# A minibinder for the probable chemoreceptor glutamine deamidase CheD from Spartinivicinus

Target sequence: MVVERSTPNSLKKMDCQEAAEVKVVKLLPGEVYSSSEHEDIVTILGSCVATCLWDPIAKVGGMNHFMLPEAKKQIKLSSISVNQSSVRMLMGRYGNFAMFYLIESLLKKGAHLHNLQAKLFGGAKMIKHMSDIGKINAEFAISYLKEAEIPIIASHLFGNNARKIVFESRTGVVKIRELSSVYQV

Starting binder: MSKKEEKKLRKIIREALREAMEMLMLEIKELIKQYKENPSDDIKEAIEFLIEYYLTLEKELEKNADS

Predicted structure:
């Protein structure tokens, strides 16, 4: 667990006692969360991909977590059934819907599309002899963001290891811990 | 959406969920192997997250079952 803890007199981490009150949101596959508050969004990724979008002007960020690439083309975003609340969580496990829901959530919180910056994580190939769904997921996310003209300013993709990420929604900072080591981005 | 279109959608979703669950199970097994070689709280937490992911998908698969 990556949590800043204060010690008496050594850190002005009386602000870290405030950070110890920082809300932590655990994000599961298909979920989307965005916030302008001082919150940490946490997830763990094997072959799945998380997209972190941040508006540095509006100071709002959000994250999705998808595990399946693009839904088949007969399942379209314009379909009324895929926009109903009972279906949205199910479809959010697909990359194209996960991206739509994340952007939608951020715009509702005051983000502007042209300000968004992206960071991408996950897409590992943990199983040598199987198809590389992690690569497919990551390449989908990269292509989607390029078409949407949202710059990818950082990424930690591919490889063979699971990773834990913590996204600070108000600052856009992502901390990374790969299973064999700890990284910060 | 017609009932026929709904059945087709549910079938596509069920197939995708099964594929995701198979991959998750293999990833969980790999993490367990890594844990046995080098126990750590981080690997344990990852196993617990992925098991939770698997169980969530299993519940969704049951909701979309034709049984």
């Amino acid at each position: 667990m990556v949590v800043e803890r204060s010690t008496p007199n050594s850190l002005k981490k009386m602000d870290c006692q405030e950070a110890a009150e920082v809300k932590v949101v655990k994000l599961l596959p298909g979920e989307v969360y965005s916030s302008s508050e001082h919150e940490d969004i946490v997830t763990i990724l094997g072959s799945c991909v998380a997209t972190c979008l941040w508006d540095p002007i509006a100071k709002v960020g959000g994250m999705n977590h998808f595990m399946l690439p693009e839904a088949k083309k007969q399942i379209k975003l314009s379909s009324i059934s895929v926009n109903q609340s009972s279906v949205r969580m199910l479809m959010g496990r697909y990359g194209n819907f996960a991206m739509f829901y994340l952007i939608e959530s951020l715009l509702k919180k005051g983000a502007h599309l042209h300000n968004l910056q992206a960071k991408l994580f996950g897409g590992a190939k943990m199983i040598k002899h199987m198809s590389d769904i992690g690569k497919i997921n990551a390449e989908f996310a990269i292509s989607y963001l390029k078409e949407a003209e949202i710059p990818i300013i950082a990424s930690h993709l591919f490889g063979n290891n699971a990773r834990k990420i913590v996204f600070e929604s108000r600052t856009g900072v992502v901390k990374i811990r790969e299973l064999s080591s700890v990284y910060q981005v | 959406m017609s009932k026929k279109e709904e059945k087709k959608l549910r079938k596509i979703i069920r197939e995708a969920l099964r594929e995701a669950m198979e991959m998750l199970m293999l990833e969980i097994k790999e993490l367990i192997k890594q844990y046995k070689e080098n126990p750590s709280d981080d690997i344990k937490e990852a196993i617990e997250f992925l098991i939770e992911y698997y169980l969530t998908l299993e519940k969704e698969l049951e909701k979309n079952a034709d049984s």

All the structures and binding effects described here are computed predictions, and none comes from a laboratory measurement.

## Around the target's S47 and K164

The first step swaps E to A at position 27, in the binder's first helix. With this swap, contact with the target should weaken sharply. E27 hydrogen bonds to the target's S47, including its backbone, and rests against the target's M126. With alanine there, the prediction no longer places the binder reliably, so there are no new contacts to inspect. A methyl group can neither reach as far nor accept a hydrogen bond, which suggests that the glutamate helps fix the binder in position. The starting design remains the best so far.

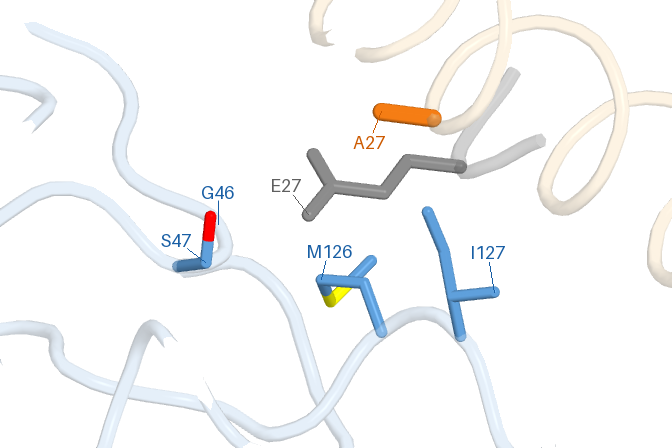
E to A at position 27 near the target's G46, S47, M126 and I127, with the old side chain in gray, the new one in orange and target residues in blue. Throughout, dashed lines are the polar contacts of just the one model drawn; the text counts only contacts that most of the models share.

The next step is E to Q at position 45, in the second helix. Predicted binding is worse than that of the best design so far. E45 lies against the target's I44 and K164 and forms a salt bridge with the lysine, whereas Q45 only grazes them. Glutamine has nearly the same shape as glutamate, so the missing charge is the likely cause: attraction to K164 may be what holds this flexible side chain against the surface. E45 stays.

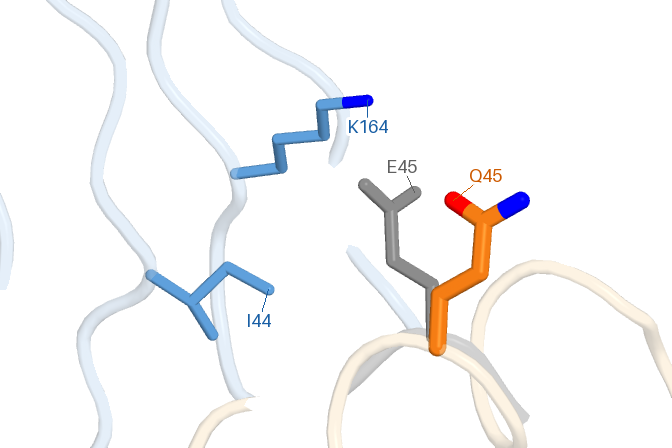
E to Q at position 45, beside the target's I44 and K164.

## The first helix and the connecting loop

Back in the first helix, we swap A to M at position 16. For this variant, the predicted affinity improves. Alanine reaches only the target's Y94, while methionine keeps that contact and extends to I75 and L90. A long, flexible, nonpolar side chain suits such a hydrophobic patch, and burying more of it probably accounts for the gain.

The binder also shifts on the target. Its F49 picks up the target's L28, and its Y53 gains contact with the target's M67 and a hydrogen bond to R93. Meanwhile, the binder's L24, D42 and A46 lose their packing against M67, R177 and I44, respectively, so the effect is not purely local. M16 is carried forward.

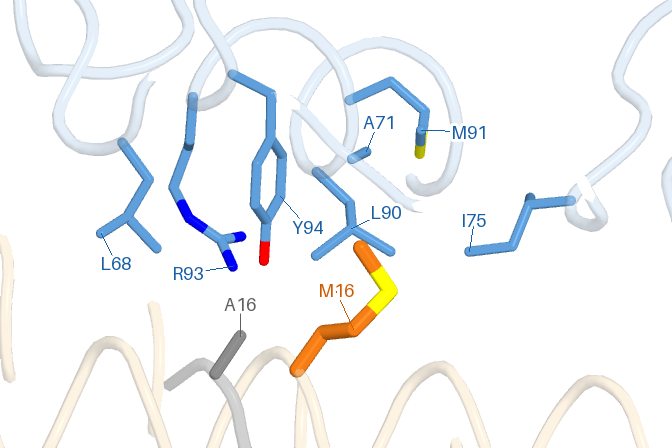
A to M at position 16, among target residues including I75, L90 and Y94.

One helical turn along comes A to F at position 20. If I had to sum up the prediction in a word, it would be better, and by a wide margin. A20 touches only the target's M67. The phenyl ring spans M67, L68, L90, R93 and Y94, apparently filling a hollow that alanine leaves mostly empty. Even the arginine is a reasonable neighbour, since its aliphatic stem and flat guanidinium group can both lie against a ring. The binder's E60 also gains a salt bridge with R93. The best design so far now carries M16 and F20.

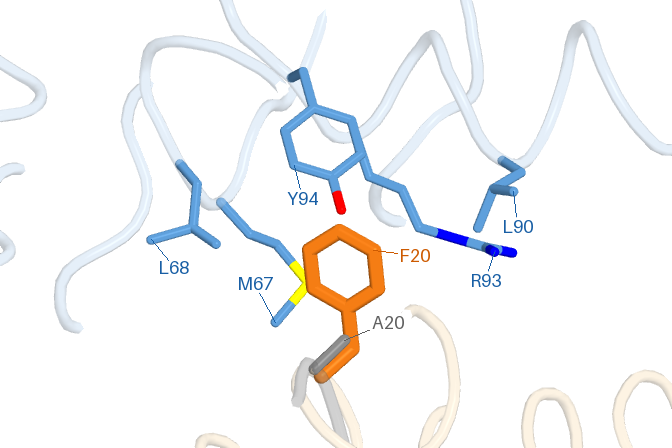
A to F at position 20, with the target's M67, L68, L90, R93 and Y94.

In the loop between the helices, the swap is N to S at position 38. Contact with the target should persist about unchanged. N38 rests on the target's S181, and the shorter serine just brushes S181, V182 and Y183. Trading one small polar residue for another at this edge seems to matter little, and N38 is retained.

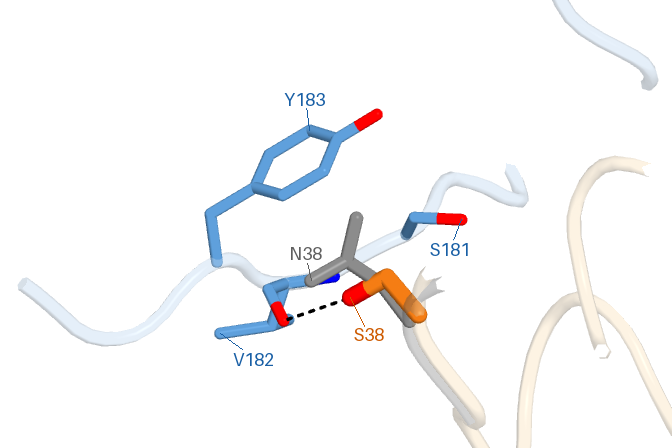
N to S at position 38, next to the target's S181, V182 and Y183.

Then comes E to Y at position 19, in the first helix. The computed binding falls below that of the best design so far. E19 has only glancing contact with the target's L68, K72 and Y94, and tyrosine settles against L68. Elsewhere, the binder's L9, A46 and F49 gain contacts, but its M23 loses the target's M67, its I43 loses S180, and its E45 loses a salt bridge to R177. The ring may buy its local contact by disturbing the wider fit, though the contacts do not single out a cause. E19 stays.

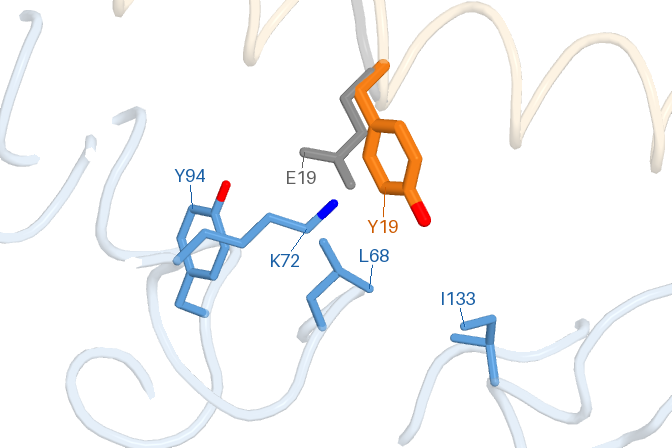
E to Y at position 19, near the target's L68, K72, Y94 and I133.

The following step swaps F to T at position 20. For the threonine variant, the predicted affinity declines steeply. T20 still touches the target's M67 and R93, and even hydrogen bonds to the arginine, but it cannot reach L68, L90 or Y94. The binder's Y53 and E60 also lose their hold on R93, while its F49 gains the target's P29. Taken with alanine, this suggests that the hollow needs nonpolar bulk and that a hydrogen bond is a poor substitute. We keep F20.

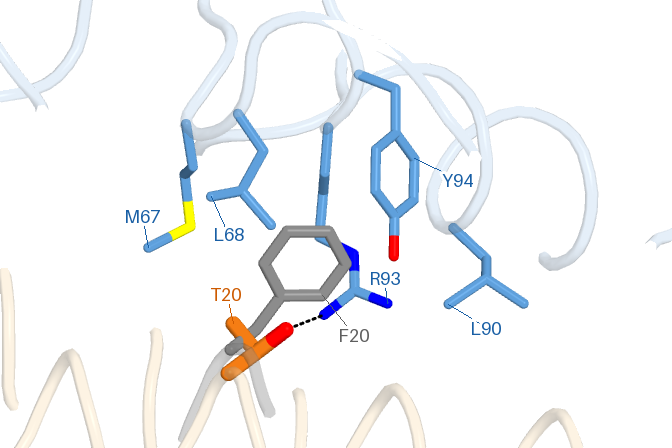
F to T at position 20, facing the target's M67, L68, L90, R93 and Y94.

Near the binder's N terminus, we try E to D at position 5. In a word, the prediction is neutral. Neither side chain makes a lasting contact with the target, and the swap preserves the charge, so there is little for the interface to notice. The best design so far is unchanged.

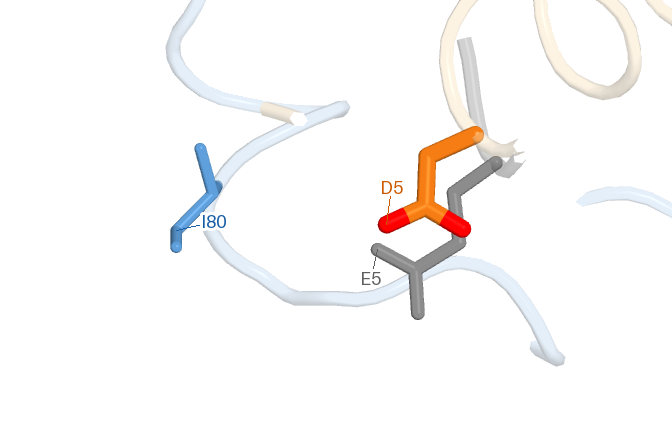
E to D at position 5, shown with the target's I80.

## The second helix

Here the swap is A to L at position 46. With leucine in place, contact with the target should weaken. A46 sits lightly beside the target's I44, A162 and L179. Leucine makes firmer contact with A162, and the binder's Q34 gains the target's V182, but in the first helix M23 loses the target's M67 and L31 loses M126. My reading is that there is little spare room here, and the branched side chain nudges the binder off contacts it already has. A46 stays.

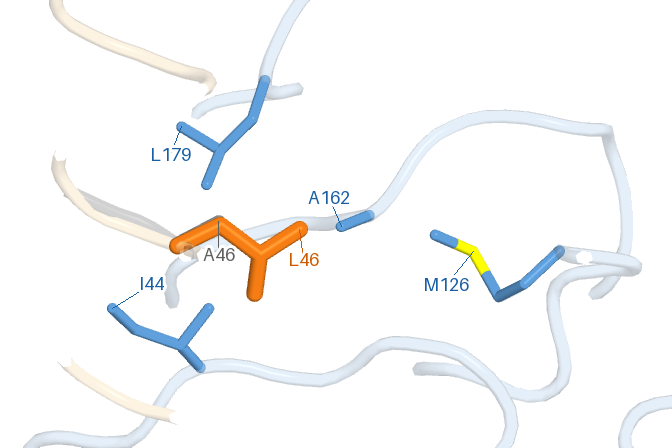
A to L at position 46, with the target's I44, M126, A162 and L179.

Two turns further on, we swap Y to D at position 53. Binding is predicted to be better than that of the best design so far. Y53 is well connected, touching the target's L28, P29, M67 and R93 and hydrogen bonding to R93 and the backbone of P29. Aspartate keeps only the P29 contact and a link to R93, now a salt bridge, while the binder's E60 gives up its own bridge to that arginine.

The neighbours benefit, with the binder's F49 gaining the target's P29 and H65, and its L57 gaining R93. The new charge pair could help, or removing the large ring could let the helix seat more comfortably, and this swap alone cannot separate the two. D53 joins M16 and F20.

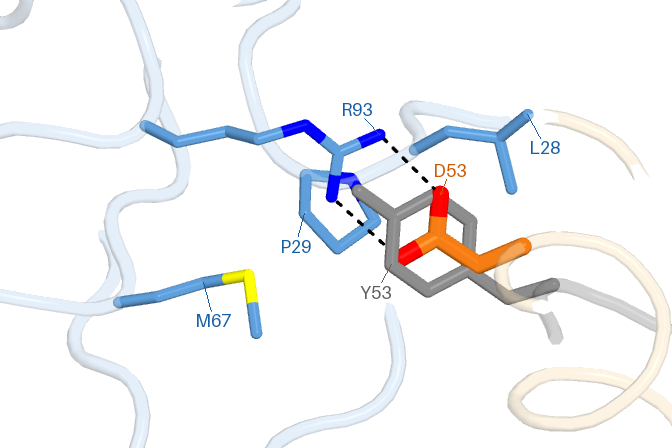
Y to D at position 53, among the target's L28, P29, M67 and R93.

Toward the end of this helix comes E to R at position 60. The predicted affinity of this variant drops a long way. E60 hydrogen bonds to the target's S86, whereas arginine forms a salt bridge with the target's E31 and the whole binder shifts. The binder's M16 gains the target's M91, but F20 loses L68 and L90. The new charge pair seems to come at the price of unseating the phenylalanine, and a positive charge may also be unwelcome near the target's R93. E60 is kept.

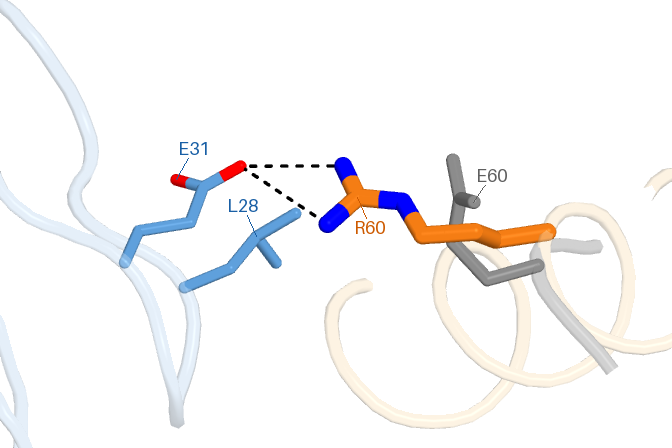
E to R at position 60 near the target's L28 and E31, with the old binder laid onto the new pose.

## Polar positions along both helices

We return to the first helix for E to K at position 27. Summed up briefly, the prediction is much worse. Lysine is long enough to reach the target's S47 but only skims it, and glutamate's hydrogen bonds and M126 contact are gone. The pose shifts: the binder's L26, L31 and N38 come away from the target's M130, M126 and S181, while the second helix picks up contacts with L28 and M89. Since both alanine and lysine fare badly, the site probably needs a hydrogen bond acceptor as well as reach. E27 stays.

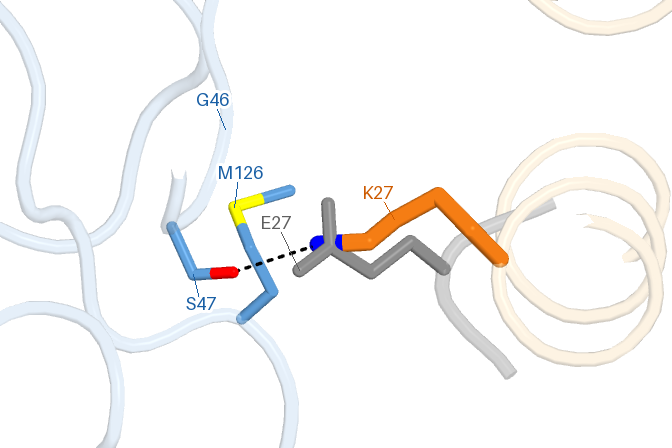
E to K at position 27, beside the target's G46, S47 and M126.

The next swap is D to V at position 53. Contact with the target should remain about as strong. Valine keeps the contact with the target's P29 but cannot form the salt bridge to R93. The binder's F49 loses P29, while its I12 and M16 gain the target's K73 and its E19 gains L68. The salt bridge therefore looks dispensable. Aspartate and valine are both much smaller than tyrosine, so relief of crowding is the likelier explanation for the earlier gain. D53 remains in place.

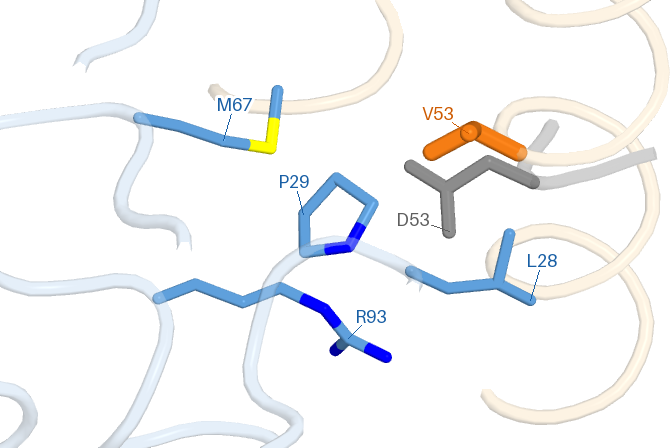
D to V at position 53, with the target's L28, P29, M67 and R93.

At the far end of the first helix, we swap Q to L at position 34. Predicted binding is on par with that of the best design so far. Q34 hardly reaches the target's S181, while leucine rests against S180, and the binder's L57 gains the target's M89. A polar serine at the rim presumably offers leucine little hydrophobic surface to bury. Q34 is retained.

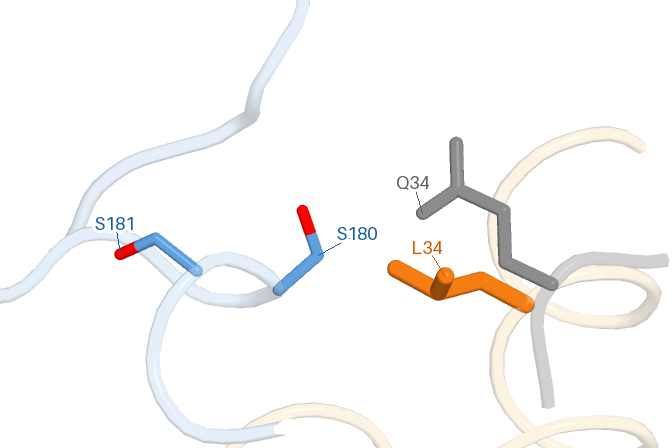
Q to L at position 34, next to the target's S180 and S181.

In the second helix, we try E to V at position 52. For this variant, the computed affinity holds steady. The salt bridge from E52 to the target's K26 disappears, valine only brushes the target's L28, and the binder's F49 also loses K26. The contacts do not explain why this costs so little, although salt bridges exposed to water often contribute only modestly. E52 stays.

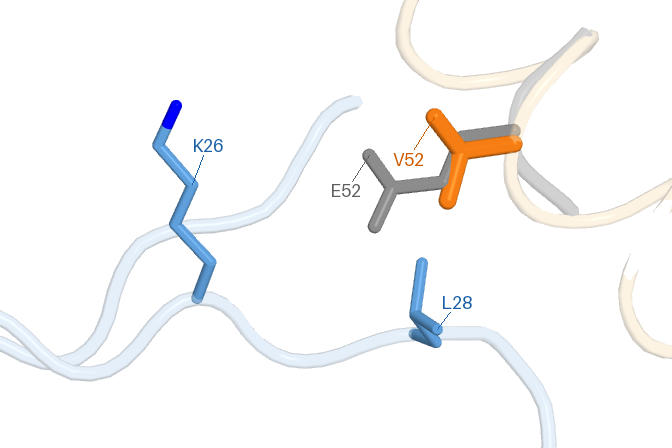
E to V at position 52, near the target's K26 and L28.

## The whole interface

The best design overall carries A to M at position 16, A to F at position 20 and Y to D at position 53. It is predicted to bind far better than the starting design, and its interface is modelled with confidence.

Final binder: MSKKEEKKLRKIIREMLREFMEMLMLEIKELIKQYKENPSDDIKEAIEFLIEDYLTLEKELEKNADS

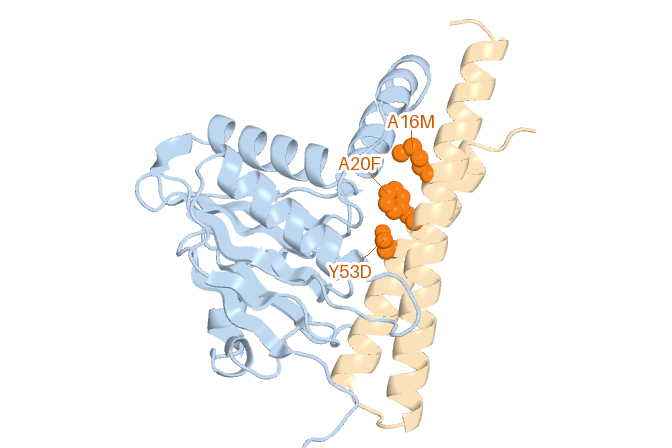
The final complex, with the target in pale blue, the binder in pale orange and the side chains that differ from the start as orange spheres.

## What this target wants from a binder

The predictions favor large nonpolar side chains where the first helix meets the target's hydrophobic patch: methionine at position 16 against I75, L90 and Y94, and especially phenylalanine at position 20, in the hollow lined by M67, L68, L90, R93 and Y94. The binder's F49 also makes broad contact, around the target's L28, P29, I44 and H65, though no step tests it.

They also favor glutamate at position 27 to hydrogen bond with the target's S47, at 45 to pair with K164, and at 60 beside S86. Position 53 does better with a compact side chain, charged or not, and position 46 with alanine. Positions 5, 34, 38 and 52 tolerate the swaps tried.

The things to avoid, on these predictions, are a small residue at position 20, alanine or lysine at 27, loss of the charge at 45, arginine at 60, and added bulk at 19 or 46. A new local contact is worth little if the binder gives up its existing fit to make it.